Student: The target is sulfite reductase from Alphaproteobacteria, possibly just one domain of it: MTRRYTPKVVTANRLLAGDAVWLTEDDTWSTDMAEAELIEDEAHAQMRLLHAQSRPHEVVGAYLTDAAPGHDGPRPVHFREEFRTRGPSNRFHGKQAEG

The starting minibinder is: SEEERRLRELQREFKDEVLPLFIRYLGLLEAKAAAPEGERRALRRQIRGVQERVREAWLAFVEATGALPSYSDDDALEYFRQVLRAAAAQ

Predicted complex (target, then binder):
């Protein structure tokens, strides 16, 4: 079986604040996707996701999403994920409500 | 079917191998978070070693079955949550 793996980050929303967050190499949750751990190995990505899902008091809805390397750190590949990085869910959310 | 039974057996074997490694991984992450900076390099090396052992099990499963293994199911996630709750209560 030949499968292409693309690099991933673990992302979620904070349980209480609801803002979008990304898992860092230091096991902290950051609101800056550029600080996320970019995970280039599929087995490692699943371990990181399982770890995030095992921490019930901090975040909800942890999942893996595609990300690409960038000059300042990982950057979004999908528009929905790019939208989350710009912070409408963390701030006044009006201009990005169009799907 | 015999193929479905074999896949379930290999998935159980994968989880039996990986669950203890994941528990050790969680413990190493907690130790690193609490460690002085001078001890963190050694802990990072141990973490990478556990990751590599899990990766080896992952690749072996994929080679044997042509499918992706599951690290978790409802029972495994609940088990890990219980471990984390017990640690937080200490």
């Amino acid at each position: 079986m030949t499968r292409r793996y693309t690099p991933k980050v673990v992302t979620a929303n904070r349980l209480l604040a609801g803002d979008a967050v990304w898992l860092t190499e230091d096991d902290t949750w950051s609101t800056d996707m550029a600080e996320a751990e970019l995970i280039e190995d599929e087995a490692h990505a699943q371990m990181r996701l399982l770890h995030a899902q095992s921490r019930p008091h901090e975040v909800v809805g942890a999942y893996l999403t595609d990300a690409a390397p960038g000059h300042d750190g990982p950057r979004p590949v999908h528009f929905r994920e790019e939208f989350r990085t710009r912070g409408p869910s963390n701030r006044f959310h009006g201009k990005q409500a169009e799907g | 079917s015999e193929e479905e039974r074999r896949l379930r057996e290999l998935q159980r074997e994968f989880k039996d191998e990986v669950l203890p490694l994941f528990i050790r991984y969680l413990g190493l992450l907690e130790a690193k978070a609490a460690a002085p900076e001078g001890e963190r390099r050694a802990l990072r090396r141990q973490i990478r070693g556990v990751q590599e052992r899990v990766r080896e099990a992952w690749l072996a499963f994929v080679e044997a079955t042509g499918a992706l293994p599951s690290y978790s199911d409802d029972d495994a996630l609940e088990y890990f949550r219980q471990v984390l709750r017990a640690a937080a209560a200490q």

Tutor: Every structure and every effect on binding here is computed, not measured.

Student: How does the binder change Arg44→Lys fare against the starting design?

Tutor: It is predicted to fare about equally. Neither side chain makes steady contact with the target from this spot on helix 2, and the positive charge is retained. The start remains the working design.

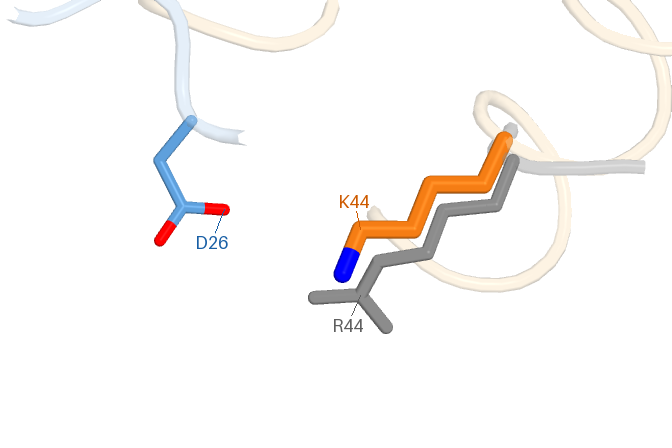
Arg44→Lys near target Asp26, with the old side chain gray, the new one orange and target residues blue. Here and below, any dashes link polar atoms that lie close in one sampled model; only those that persist from model to model count as bonds in the text.

Student: Does Leu26→Arg + Leu29→Gln strengthen the hold?

Tutor: No, predicted binding weakens. Both helix 1 leucines rest against target His51. Gln29 keeps that contact but leaves target Asp27, while Arg26 hydrogen-bonds to target Ser54 instead. The binder also loses Tyr25's hydrogen bond to target Arg48 and Lys32's salt bridge to target Asp27, which may outweigh the new bond.

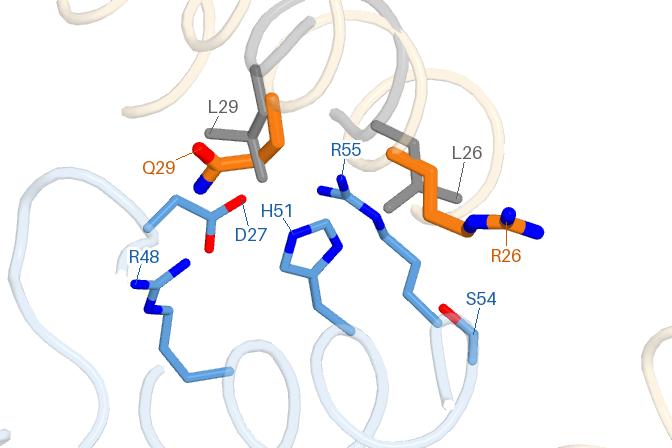
Leu26→Arg + Leu29→Gln with target Asp27, His51 and Ser54.

Student: Does Gln51→Val improve binding?

Tutor: No, it is predicted to make it worse. On helix 2, Gln51 lies against target His44 and Met47 and hydrogen-bonds to the histidine. Valine touches both but cannot make that bond, and binder Lys32's salt bridge disappears too.

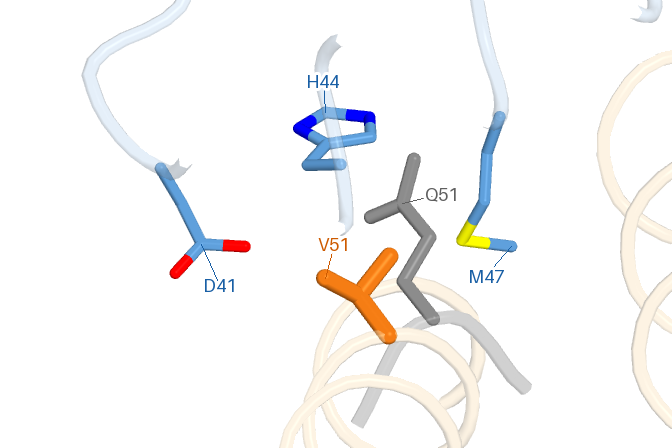
Gln51→Val with target His44 and Met47.

Student: How does Arg55→Gln + Leu84→Phe compare?

Tutor: It fares worse in the prediction. Binder Arg55's salt bridge to target Asp41 becomes a hydrogen bond from a neutral glutamine. On helix 3, Leu84 only grazes target Ser54, whereas Phe84 settles against it and target Arg55. The lost charge pairing may be the cost, but the changes are not separated.

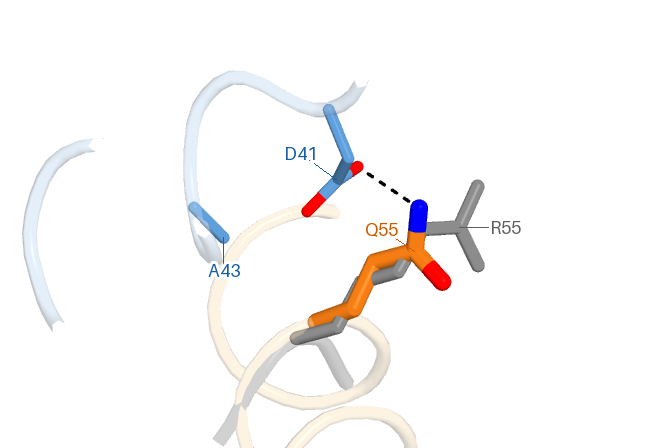
Arg55→Gln with target Asp41 and Ala43.

Student: Does Gln51→Tyr tighten the grip?

Tutor: No, modelled binding gets weaker. Tyrosine still meets target His44 and Met47, but the hydrogen bond is gone, and binder Leu26 leaves target His51. As with valine, packing alone seems insufficient.

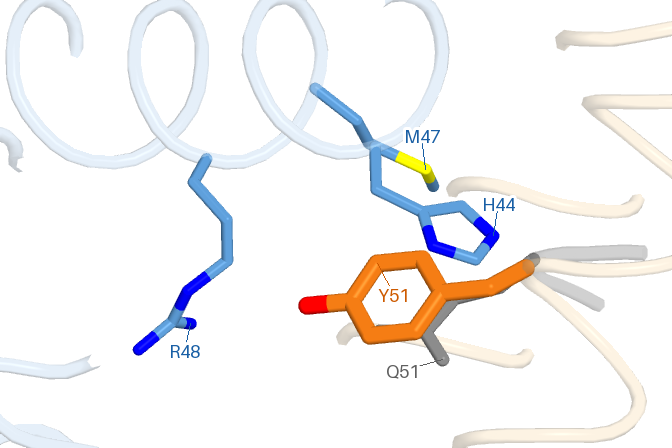
Gln51→Tyr with target His44, Met47 and Arg48.

Student: Is Leu77→Ile an improvement?

Tutor: No, it is predicted to be roughly neutral. Leu77, on helix 3, just brushes target Leu50, Gln53 and Ser54. Isoleucine, similarly sized and hydrophobic, sits against that glutamine with little apparent benefit, so the change is not kept.

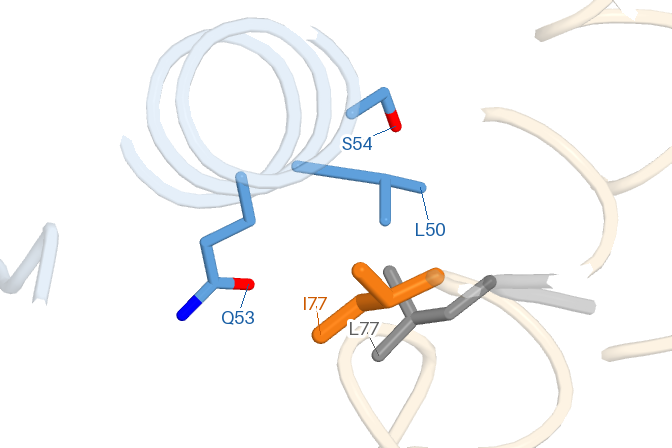
Leu77→Ile with target Leu50, Gln53 and Ser54.

Student: How does Phe22→Tyr + Tyr71→Phe fare?

Tutor: Worse, by prediction. Phe22, on helix 1, covers target Met47, Leu50 and His51, while Tyr22 keeps only the leucine. In a binder loop, Phe71 also keeps target Leu50 but gives up Tyr71's contact with target Gln46. Binder Asp73 reaches that leucine as Phe80 leaves it. The thinner packing could stem from either change.

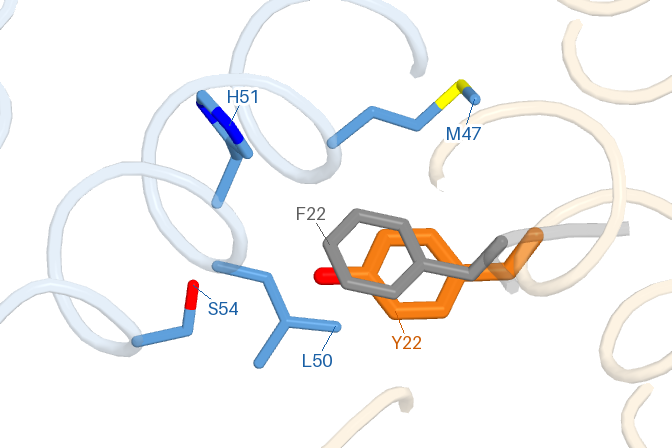
Phe22→Tyr with target Met47, Leu50 and His51.

Student: Does Tyr25→Phe strengthen binding?

Tutor: No, predicted binding is far weaker. This helix 1 ring still lies on target Met47, but without the hydroxyl it cannot hydrogen-bond to target Arg48. Since only an oxygen is removed, that bond looks important.

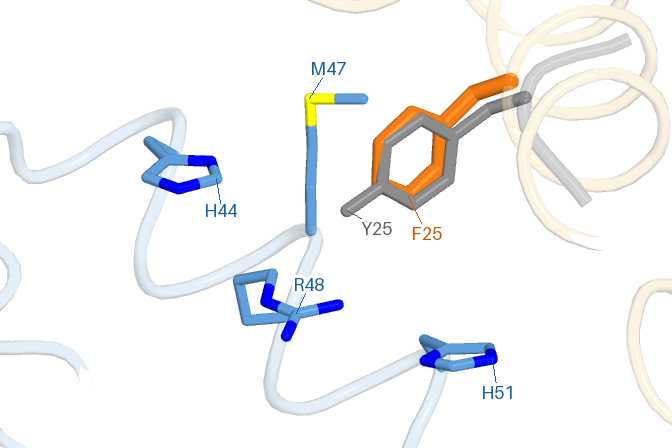
Tyr25→Phe with target Met47 and Arg48.

Student: Does Trp58→Phe + Phe80→Arg help?

Tutor: No, it is expected to hurt binding. Trp58, on helix 2, spans target Glu42, Ala43 and Gln46, and the smaller ring misses the glutamate. On helix 3, Arg80 trades Phe80's hydrophobic contact with target Leu50 for one with target Ser54. Binder Gln51 and Arg55 lose some packing too, so no single cause stands out.

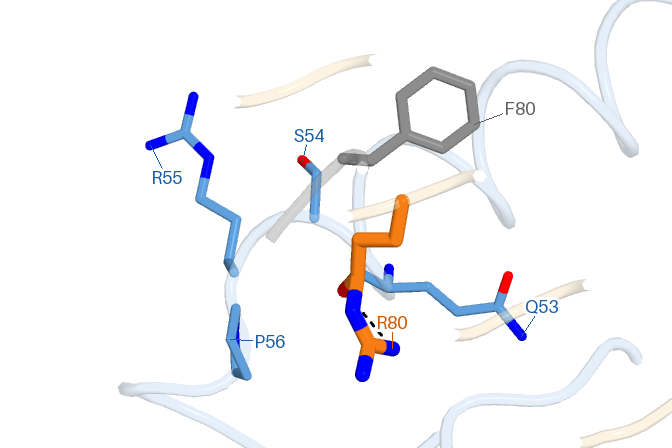
Phe80→Arg with target Gln53 and Ser54, the old binder laid onto the new pose.

Student: How does Phe22→Tyr + Leu68→Phe compare with the working design?

Tutor: It is predicted to fare far worse, with no reliable placement on the target. The working design has Phe22 on the patch around target Leu50, and Leu68, in a loop, against target Arg3. Either larger side chain might fit poorly, but there are no trustworthy new contacts to check.

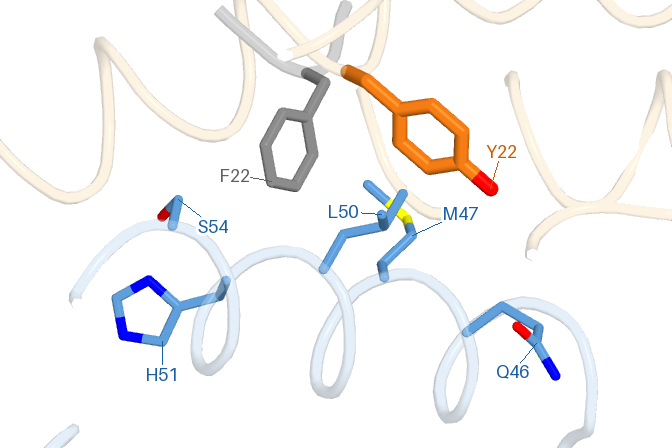
Phe22→Tyr with target Met47, Leu50 and His51.

Student: Does Leu26→Pro + Phe80→Glu give a firmer hold?

Tutor: No, computed binding is far weaker, and the docking is uncertain. Proline replaces a leucine that meets target His51, and it tends to break helices. Glutamate puts a charge where a ring met target Leu50. Either could be responsible.

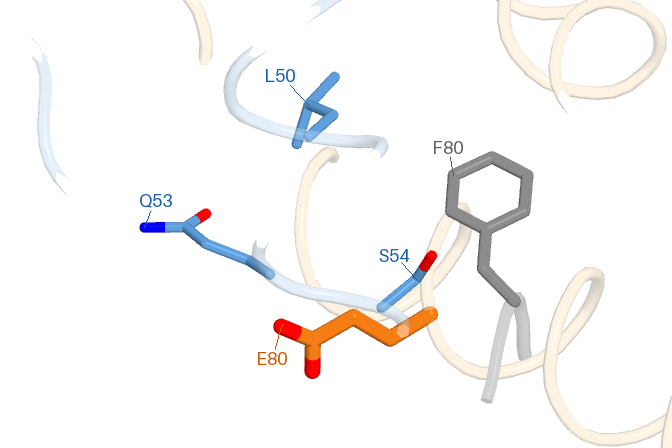
Phe80→Glu with target Leu50, Gln53 and Ser54.

Student: Does Tyr25→Glu improve binding?

Tutor: No, it is predicted to be far worse, without a dependable binding position. Glutamate could in principle pair with target Arg48, but it has no ring to lay on target Met47. A negative charge apparently cannot replace tyrosine's packing and well-placed hydroxyl.

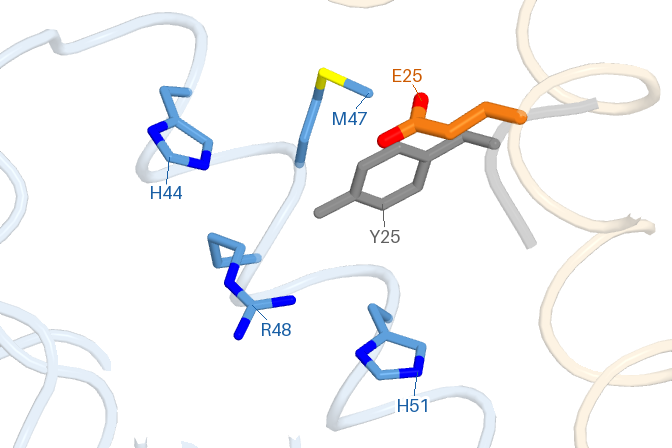
Tyr25→Glu with target Met47 and Arg48, the variant laid onto the earlier design's pose.

Student: How does Phe22→Tyr + Lys32→Arg do?

Tutor: Far worse, according to the prediction. Tyr22 again keeps only target Leu50, and binder Tyr71 leaves target Gln46. On helix 1, Arg32 preserves the salt bridge to target Asp27 but comes close to target Arg48, which may repel it. Every candidate with Tyr22 has done worse, though it always has a companion change.

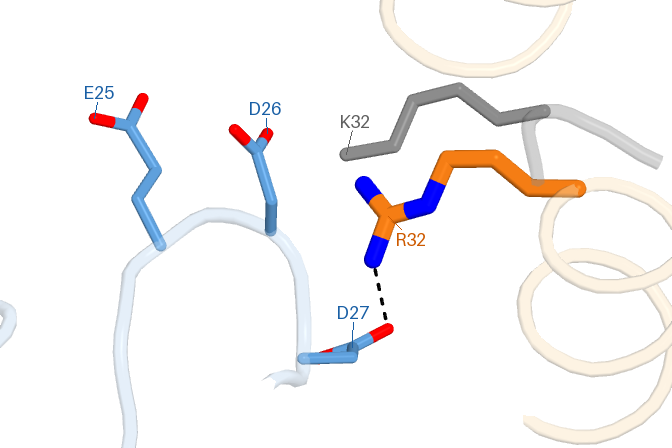
Lys32→Arg with target Glu25, Asp26 and Asp27.

Student: Does Gln51→Ser strengthen the hold?

Tutor: No, predicted binding weakens. Short serine scarcely reaches target His44 or Met47. Valine, tyrosine and serine all lose the hydrogen bond, suggesting that this position needs glutamine's reach and polar tip together.

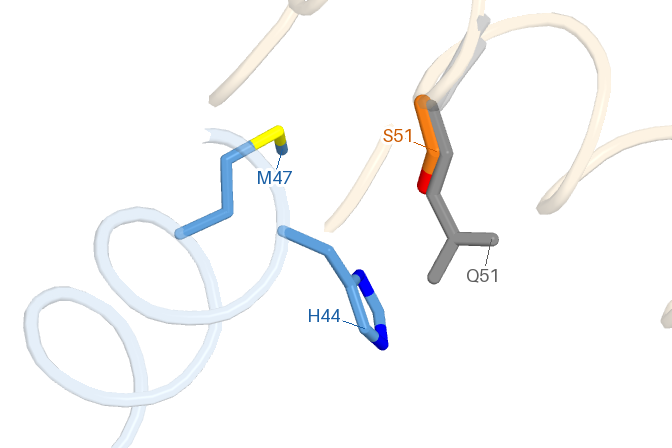
Gln51→Ser with target His44 and Met47.

Student: Does Leu26→Met improve things?

Tutor: No, it is roughly neutral in the prediction. Methionine rests on target His51 as leucine does, so another hydrophobic side chain seems acceptable. Binder Phe22 and Arg55 lose some packing at little apparent cost. Leu26 stays.

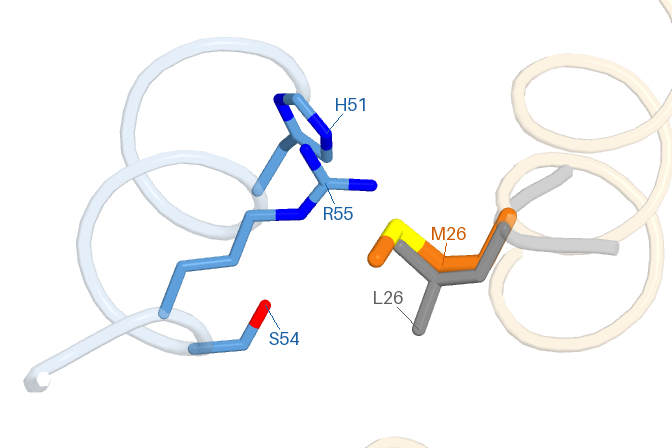
Leu26→Met with target His51, Ser54 and Arg55.

Student: How does Lys32→Glu fare?

Tutor: It is predicted to fare far worse, and no convincing complex emerges. Lysine pairs with target Asp27, so reversing its charge probably turns attraction into repulsion beside the target's acidic run of Glu25, Asp26 and Asp27.

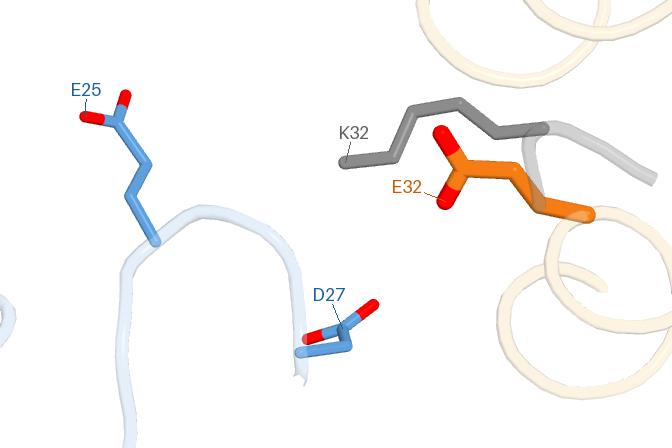
Lys32→Glu with target Glu25 and Asp27.

Student: Does Tyr25→Val make binding stronger?

Tutor: No, modelled binding is far weaker, and the binder's placement is unclear. Valine has neither a ring for target Met47 nor a hydroxyl for target Arg48. With the phenylalanine and glutamate results, this suggests that the position needs the whole tyrosine.

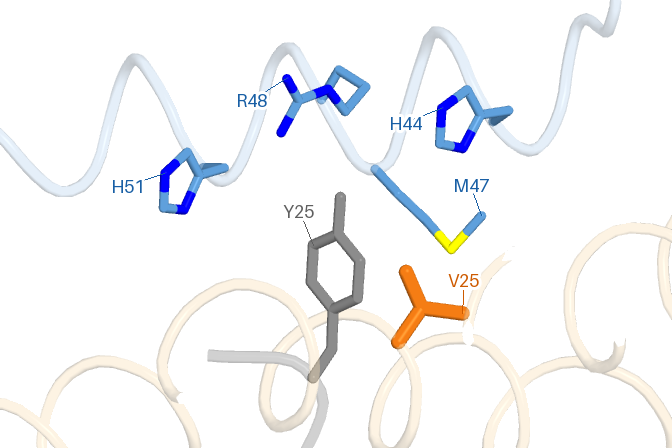
Tyr25→Val with target Met47 and Arg48.

Student: Does Arg44→Lys + Arg81→Gln improve binding?

Tutor: Yes, it is predicted to. Lys44 still has no steady target contact. On helix 3, Gln81 keeps arginine's contact with target Ser54, adds target Pro56 and hydrogen-bonds to the backbone of target Gln53. Binder Ser72 also reaches target Leu50, and binder Leu77 meets target Ser54. Lys44 alone was neutral, which points to Gln81, though a joint effect is possible. Both changes enter the working design.

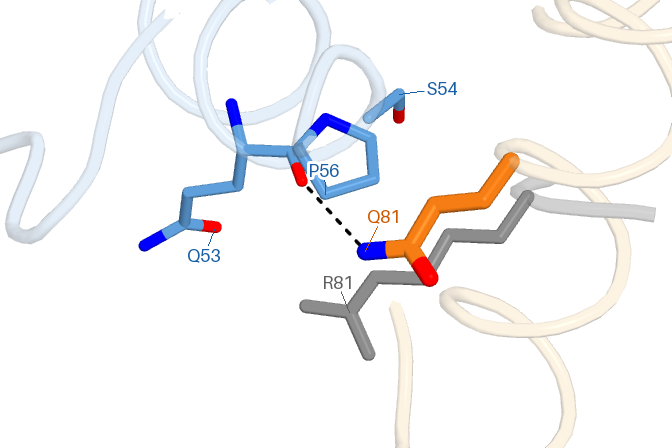
Arg81→Gln with target Gln53, Ser54 and Pro56.

Student: How does Val62→Leu compare with that design?

Tutor: It is predicted to fare better, and it is kept. Val62, on helix 2, has no steady target contact, while the longer leucine reaches target Arg3 and the binder shifts. Binder Trp58 gains a hydrogen bond to target Glu42, Asp73 meets target Arg3, and Leu77 meets target Gln46. Contacts lapse between binder Phe22, Arg55 and Leu68 and target His51, Ala43 and Glu42, respectively. The gain may reflect the whole rearrangement as much as the leucine's own contact.

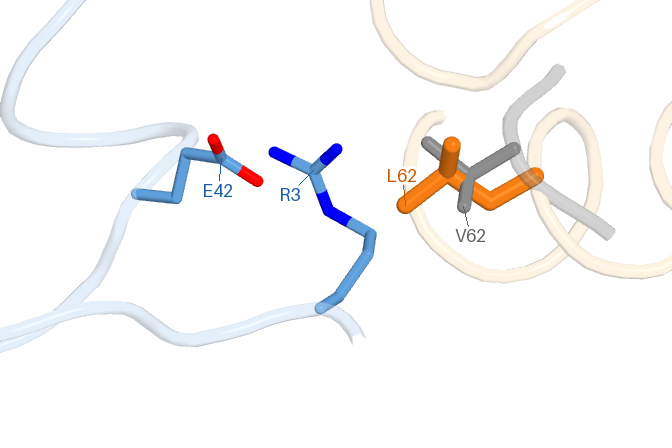
Val62→Leu with target Arg3 and Glu42.

Student: Which design is best overall?

Tutor: The one carrying Arg44→Lys + Val62→Leu + Arg81→Gln, which has a confidently modelled interface and is predicted to bind far better than the start: SEEERRLRELQREFKDEVLPLFIRYLGLLEAKAAAPEGERRALKRQIRGVQERVREAWLAFLEATGALPSYSDDDALEYFQQVLRAAAAQ

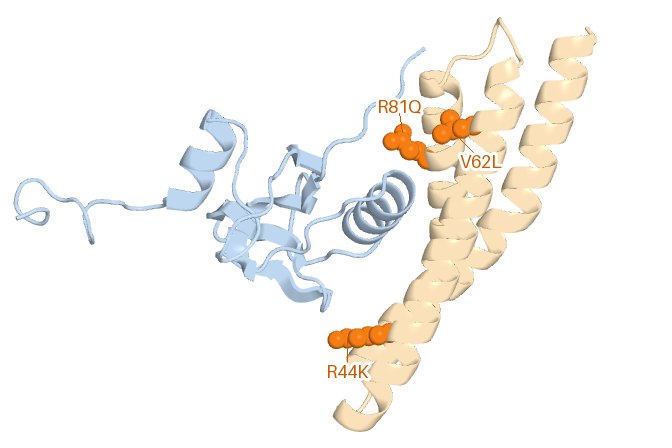
The final complex, with the target pale blue, the binder pale orange and side chains that differ from the start as orange spheres.

Student: So what does this target want from a binder?

Tutor: The predictions favor hydrophobic cover on the target helix bearing Met47, Leu50 and His51, supplied by binder Phe22, Leu26, Leu29, Val54 and Leu84. Around it they favor specific polar partners: binder Tyr25 for target Arg48, Gln51 for target His44, and Lys32 and Arg55 for target Asp27 and Asp41.

The final model also has binder Trp58 hydrogen-bonding to target Glu42, Leu62 against target Arg3, and Gln81 now bonding to target Gln46, which binder Leu77 and Phe80 also touch. Binder Lys44, Arg48 and Asp73 form salt bridges with target Asp26, Glu25 and Arg3, respectively, though their individual value is untested.

The predictions argue most clearly against replacing binder Tyr25 or Gln51, or putting a negative charge at position 32. Less certainly, because those changes came in pairs, they disfavor tyrosine at binder position 22, a smaller ring at 58, a neutral residue at 55, proline at 26, and polar or charged side chains at 26, 29 and 80.